# Reading a Binder's Interface, Mutation by Mutation

The target is Cys-tRNA(Pro)/Cys-tRNA(Cys) deacylase from Marispirochaeta; the sequence shown may be one domain of it.

Target sequence: MTPALQGLKKTGVIFTIREYDHDPRASAFGPEAAEKLKVEPGRVFKTLVLRSAGGEYSSWMLPVDRQLDLKKAARLAGEKKMELADPGEAERVTGYILGGISPLGQKRRIPVFVDSRALDYETILFSGGKRGLQIEMSPLDFIKISNAEASGSFS

Starting binder, the first baseline: MSEENFSRNLLRFMRGRKVLKKNPELREEFYKLLVEMAKAGIDLNSPEFKKLNEKIKELLKRYDPELAEKFEKFIKEQKKKAKKQ

Everything below, structures and outcomes alike, is computed: nobody has made these binders or tested them in a laboratory.

## Trial 1: R27A

Q: R27 sits on the binder's helix 3. What happens when this long, positively charged residue becomes a small, neutral alanine?

A: The mutant is less likely to bind, by the model, so R27 stays. In the baseline, R27 only grazes the target's D120; A27 has no lasting contact. The binder also shifts: R15 loses its packing on D120, Y121 and E122, while E4 gains packing on V13 and I14, and S7 a hydrogen bond to S138. Losing a positive charge near acidic D120 may contribute.

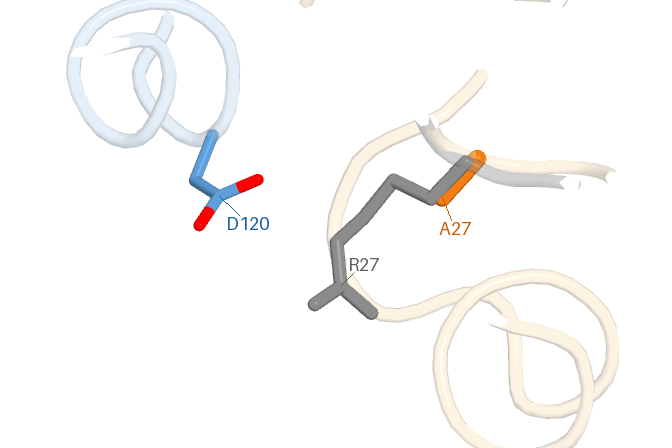
R27A beside the target's D120, with the old side chain in gray, the new one in orange and the target in blue. In every panel, a dashed line is a polar contact in that particular model; the discussion ignores those that don't recur across predictions.

## Trial 2: E4R, L34V and A38P

Q: Position 4 is on helix 1; 34 and 38 are on helix 3. How do a charge reversal, a trimmed side chain and a proline fare together?

A: A large predicted loss, and the baseline is kept. There, E4 packs on K144 and forms a salt bridge with it, L34 packs on L140, and A38 lightly touches L140 and K144. The model finds no reliable placement for the mutant, so its contacts cannot be read. R4 would bring positive charge towards positive K144, a possible factor, but the three mutations are not separated.

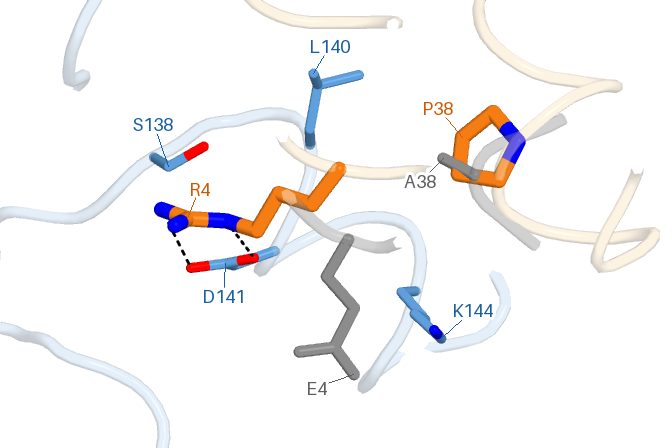
E4R and A38P near the target's S138, L140, D141 and K144.

## Trial 3: L11F, R12Y and R15K

Q: Positions 11 and 12 are on helix 1, and 15 is in the loop after it. Can two aromatics and a lysine replace the residues here?

A: This trio is less likely to bind, by the model, and is not adopted. L11 packs on L140, whereas F11 turns to Y121 and E122. R12 has a salt bridge with E122; Y12 keeps a hydrogen bond and packing there. R15 packs on D120, Y121 and E122 and has a salt bridge with E122, but K15 holds nothing steadily. K39 gains a salt bridge with E149 but loses its hydrogen bond to N147, and L34 leaves L140. Weaker charge pairing with E122 may matter, though the shares are unknown.

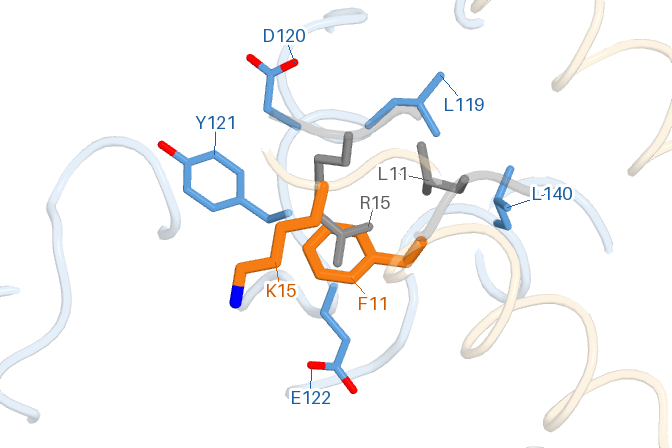
L11F and R15K near the target's L119, D120, Y121, E122 and L140.

## Trial 4: R8L, E28M and K39E

Q: Position 8 is on helix 1, while 28 and 39 are on helix 3. What follows when all three charges are removed or reversed?

A: The predicted loss is large, so none of the three is carried forward. In the baseline, R8 has a salt bridge with D141, E28 brushes G152, and K39 packs on I143 and N147 with hydrogen bonds to N147 and the backbone of A148. The mutant has no dependable modelled placement to compare. One plausible cost is the loss of R8's positive charge opposite D141, but the trial cannot isolate it.

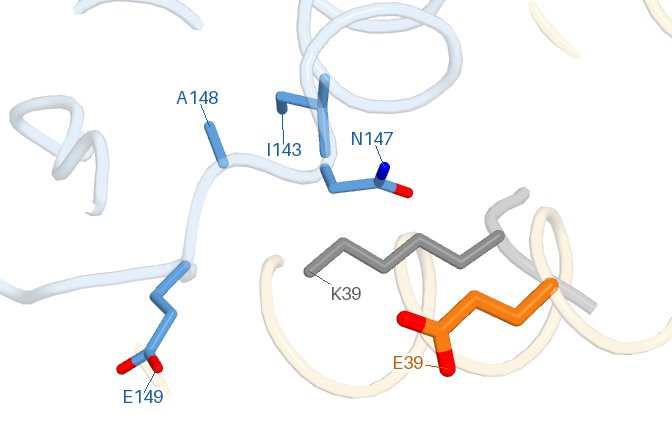
K39E near the target's I143, N147, A148 and E149.

## Trial 5: R12M, R15I and E28W

Q: Two arginines, one on helix 1 and one in the loop, become greasy, and E28 on helix 3 becomes a tryptophan. Does the interface tolerate this?

A: By the model, the triple mutant is far less likely to bind, and the baseline stands. R12 and R15 both have salt bridges with E122, and R15 also packs on D120 and Y121; E28 only skims G152. No trustworthy bound arrangement emerges for the mutant. Methionine and isoleucine cannot pair with E122's charge, which may explain part of the loss.

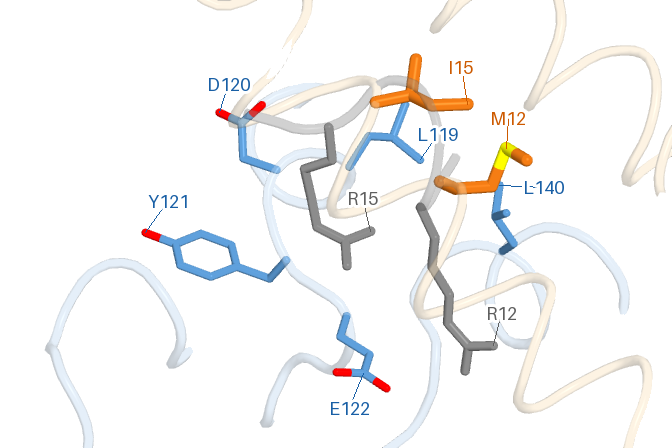
R12M and R15I near the target's L119, D120, Y121, E122 and L140.

## Trial 6: L11N, R27K and A38V

Q: Helix 1 receives a polar residue at 11; helix 3 swaps one positive residue for another at 27 and gains a larger side chain at 38. What is the combined effect?

A: A predicted gain: all three mutations enter the baseline. L11's packing on L140 gives way to a hydrogen bond from N11 to the backbone of L119. R27 merely grazes D120, while K27 forms a salt bridge with it. A38's light touch on L140 and K144 becomes V38's firm packing on both. K39 loses its hydrogen bond to N147. The new contacts suit their surroundings, but the trial doesn't show which mutation helps.

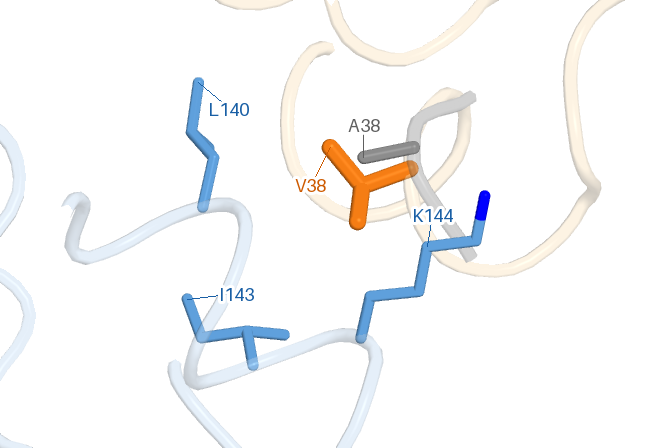
A38V near the target's L140, I143 and K144.

## Trial 7: R12L, R15M and Y31E

Q: The two arginines become greasy again, now alongside a swap of helix 3's Y31 for glutamate. How does the new baseline respond?

A: It suffers a large predicted loss, and the mutations are dropped. R12 and R15 give up their salt bridges with E122, and neither L12 nor M15 finds a steady contact. Y31 packs on L119 and hydrogen-bonds to D120 and to the backbone of L119 and D120; E31 keeps only the packing and places a negative charge near negative D120. Lost and mismatched charge probably hurts, with the shares unresolved.

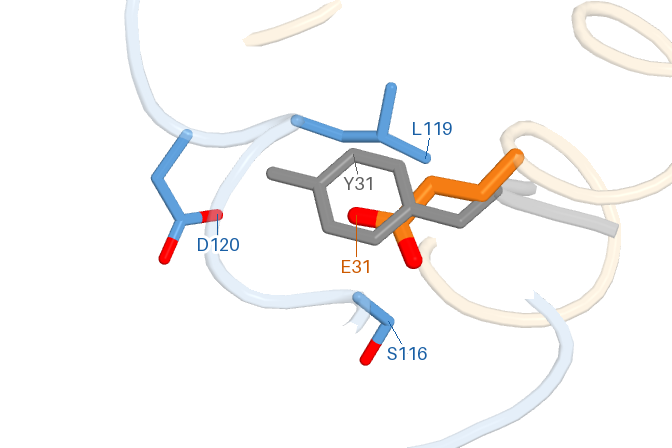
Y31E near the target's S116, L119 and D120.

## Trial 8: R12Q, Y31W and K39Y

Q: R12 on helix 1 becomes polar but uncharged, while Y31 and K39 on helix 3 become aromatics. Can these stand in for the originals?

A: Binding is far less likely, by the model, and the baseline is unchanged. It has R12 paired with E122, Y31 packed on L119 and hydrogen-bonded around L119 and D120, and K39 packed on I143 and N147, with a hydrogen bond to the backbone of A148 and a salt bridge with E149. The mutant's position on the target is too uncertain to interpret. Losing the positive charges opposite E122 and E149 is a likely but untested cause.

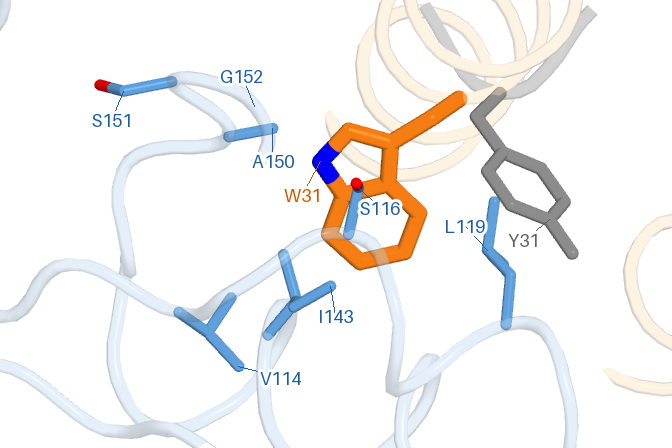
Y31W near the target's V114, S116, L119, I143, A150, S151 and G152.

## Trial 9: K27H

Q: Position 27 on helix 3 now holds lysine. Would histidine, which is usually mostly neutral, serve as well?

A: It is less likely to bind, by the model, so K27 remains. Its salt bridge with D120 becomes a hydrogen bond, and H27 adds packing on S116. Elsewhere, K32 gains packing on S151, but Y31 loses its hydrogen bond to D120 and V38 its packing on L140. Weaker charge pairing with D120 fits the result.

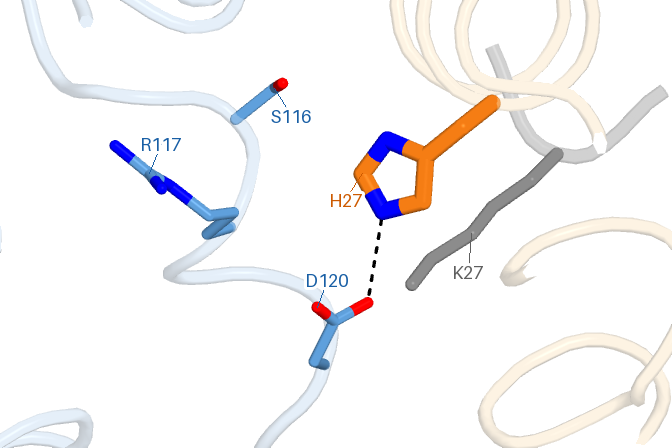
K27H near the target's S116, R117 and D120.

## Trial 10: V35Y

Q: V35 lies on helix 3. Does a larger, aromatic side chain make better use of this position?

A: No, the model gives a predicted loss, and V35 is retained. V35 packs on I143; Y35 keeps that and adds packing on E149 and A150 plus a hydrogen bond to E149. V38 also gains packing on I143. The contacts improve on paper, so they do not explain the loss.

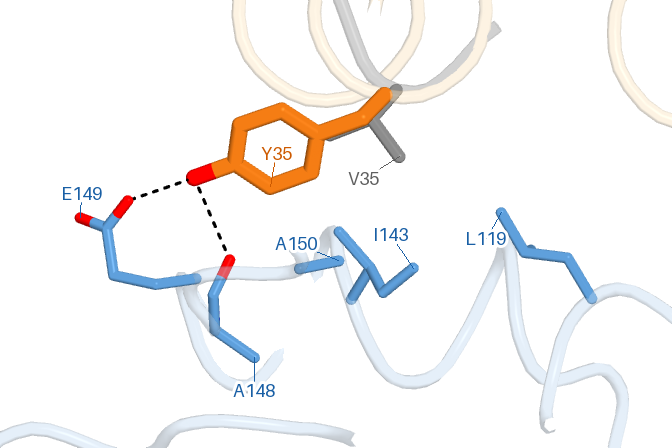
V35Y near the target's L119, I143, A148, E149 and A150.

## Trial 11: R15K, V38W and K39H

Q: The loop keeps its positive charge at 15, while helix 3 takes a bulky W38 and a histidine at 39. Is this combination tolerated?

A: It brings a large predicted loss and goes no further. The baseline's R15 packs on D120, Y121 and E122 and pairs with E122; V38 packs on L140 and K144; K39 pairs with E149 and also contacts I143, N147 and A148. The model cannot place the mutant with any certainty. Tryptophan may be too large where valine fits, but the other two mutations could be responsible.

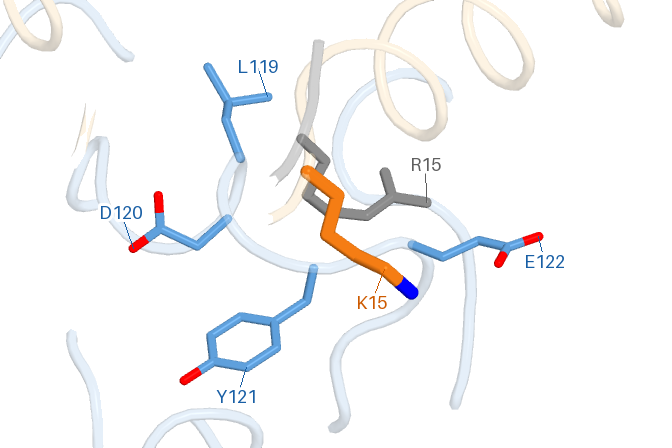
R15K near the target's L119, D120, Y121 and E122.

## Trial 12: V35G

Q: What if position 35 on helix 3 loses its side chain altogether?

A: The predicted effect is about nil, and the baseline keeps V35. G35 only touches I143 lightly, where V35 packs. In exchange, R8 packs on L140 and E28 hydrogen-bonds to the backbone of S153, though E4 comes close to like-charged D141. The new contacts may offset the lost packing.

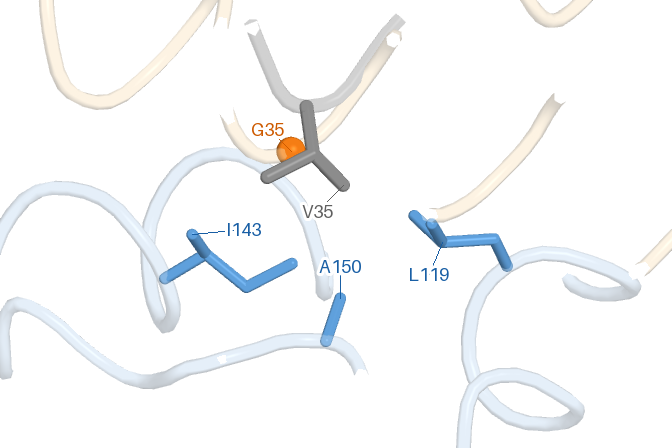
V35G near the target's L119, I143 and A150.

## Trial 13: S7L, R15H and Y31I

Q: Helix 1 gains a greasy residue at 7, the loop a histidine at 15, and helix 3 trades its tyrosine for isoleucine. What does the model make of that?

A: The mutant is less likely to bind, and the baseline holds. Position 7 brushes L140 either way. H15 keeps packing on D120 but loses Y121 and the salt bridge with E122. I31 packs on S116 and L119 without Y31's hydrogen bonds. K32, L34 and V35 gain packing on S151, L119 and A150, while K39 leaves I143. Lost polar contacts may outweigh the added packing.

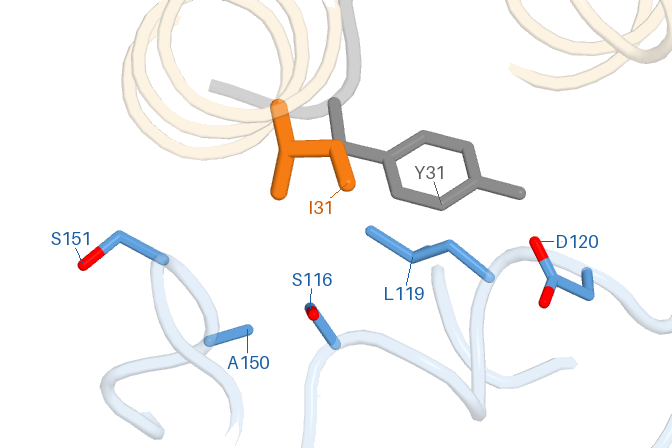
Y31I near the target's S116, L119, D120, A150 and S151.

## Trial 14: R8K, E28L and K39Q

Q: R8 on helix 1 keeps its charge as lysine, while E28 and K39 on helix 3 lose theirs. Is the set acceptable?

A: There is a predicted loss, so the set is rejected. K8 preserves the salt bridge with D141, and L28, like E28, makes only light contacts. Q39 keeps packing on I143 and the hydrogen bond to the backbone of A148, but loses N147 and the salt bridge with E149. L34 also leaves L140. The missing charge at 39 is a reasonable suspect, not a proven one.

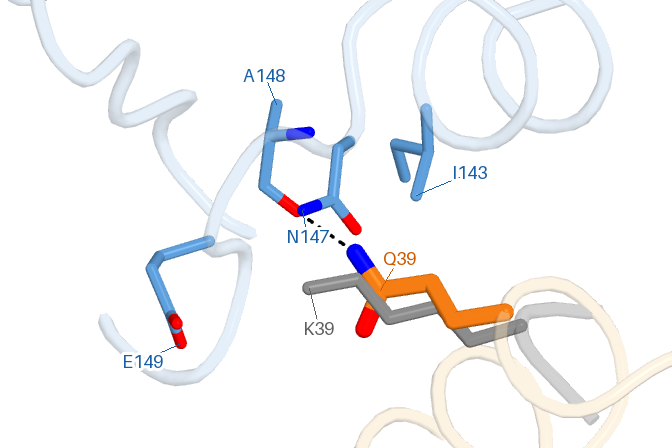
K39Q near the target's I143, N147, A148 and E149.

## Trial 15: R8K

Q: Now the lysine at position 8 on helix 1 comes alone. What does it do without its companions?

A: It is more likely to bind, by the model, and K8 joins the baseline. The salt bridge with D141 survives, while E4 now sits near D141, a like-charge neighbor. These contacts do not explain the gain. They do suggest that the previous trial's loss involves E28L, K39Q or both.

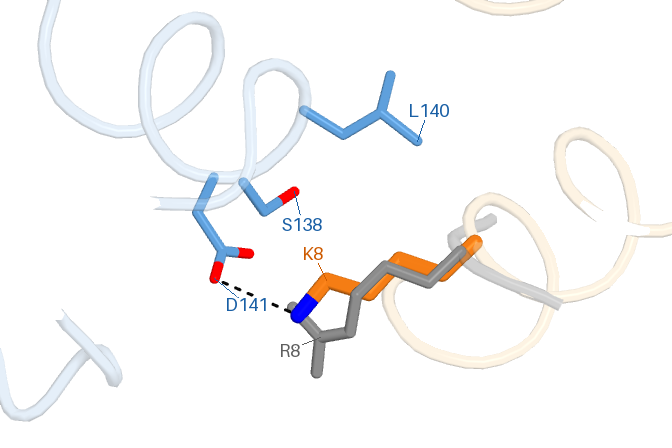
R8K near the target's S138, L140 and D141.

## Trial 16: E4I, F6Y and L60I

Q: Helix 1 exchanges E4 for a greasy residue and F6 for tyrosine; L60 on helix 4 becomes isoleucine. How does this set fare?

A: It yields a predicted gain, and all three mutations are adopted. E4 packs on K144 and pairs with it, but lies near like-charged D141. I4 packs on both L140 and K144. Positions 6 and 60 have no steady target contact before or after, and R15 loses its packing on D120. Removing E4's repulsion from D141 may help, though F6Y and L60I could also contribute.

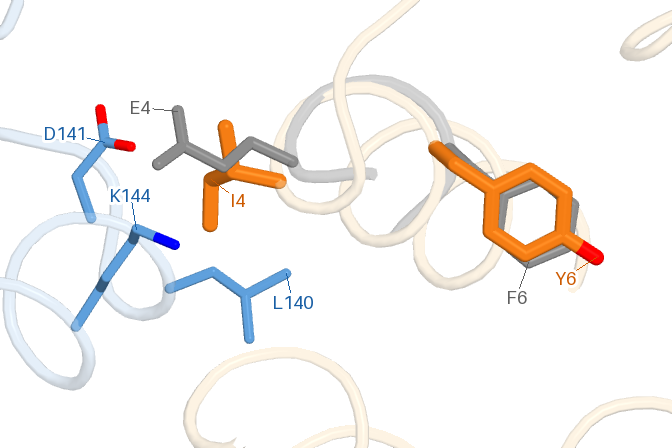
E4I and F6Y near the target's L140, D141 and K144.

## The best design

The baseline after E4I, F6Y and L60I is the best design overall, with a large predicted gain over the start. It also carries R8K, L11N, R27K and A38V.

Final binder: MSEINYSKNLNRFMRGRKVLKKNPELKEEFYKLLVEMVKAGIDLNSPEFKKLNEKIKELIKRYDPELAEKFEKFIKEQKKKAKKQ

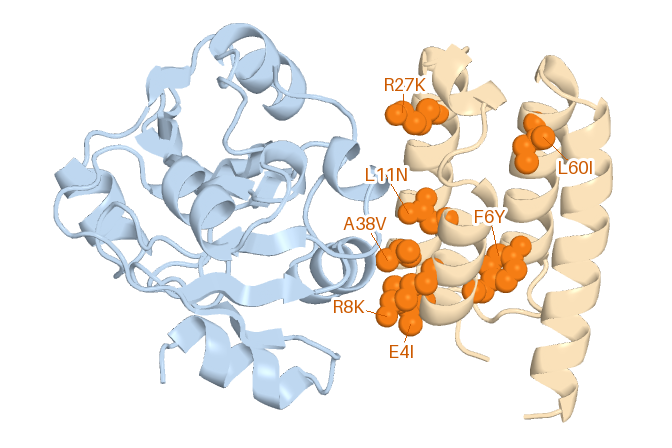
The whole final complex, with the target in pale blue, the binder in pale orange and the side chains that differ from the start as orange spheres.

## What this target wants from a binder

The predictions favor positive side chains facing the target's acidic residues: K8 at D141, R12 and R15 at E122, K27 at D120, and K39 at E149. The evidence is clearest at 27, where alanine and histidine each lose alone, and at 8, where lysine alone beats arginine. Every replacement tried at 12, 15 and 39 loses, but always in company; even lysine for R15 appears only in losing sets.

Between these charges, the target's L140 and the carbon-rich part of K144 suit modest greasy side chains, such as I4, L34 and V38. Tryptophan or proline at 38 appears only in large losses, again alongside other mutations. At 35, valine is adequate: glycine changes little, and tyrosine loses despite extra contacts.

Around L119 and D120, Y31 offers both packing and hydrogen bonds. Glutamate, tryptophan and isoleucine there all belong to losing sets, so keeping tyrosine is the cautious choice. N11, which hydrogen-bonds to the backbone of L119, arrives with a winning set, while phenylalanine arrives with a losing one.

What to avoid, then, is negative charge near D120 or D141, neutral replacements for the positive residues, and the assumption that more contacts always mean better predicted binding.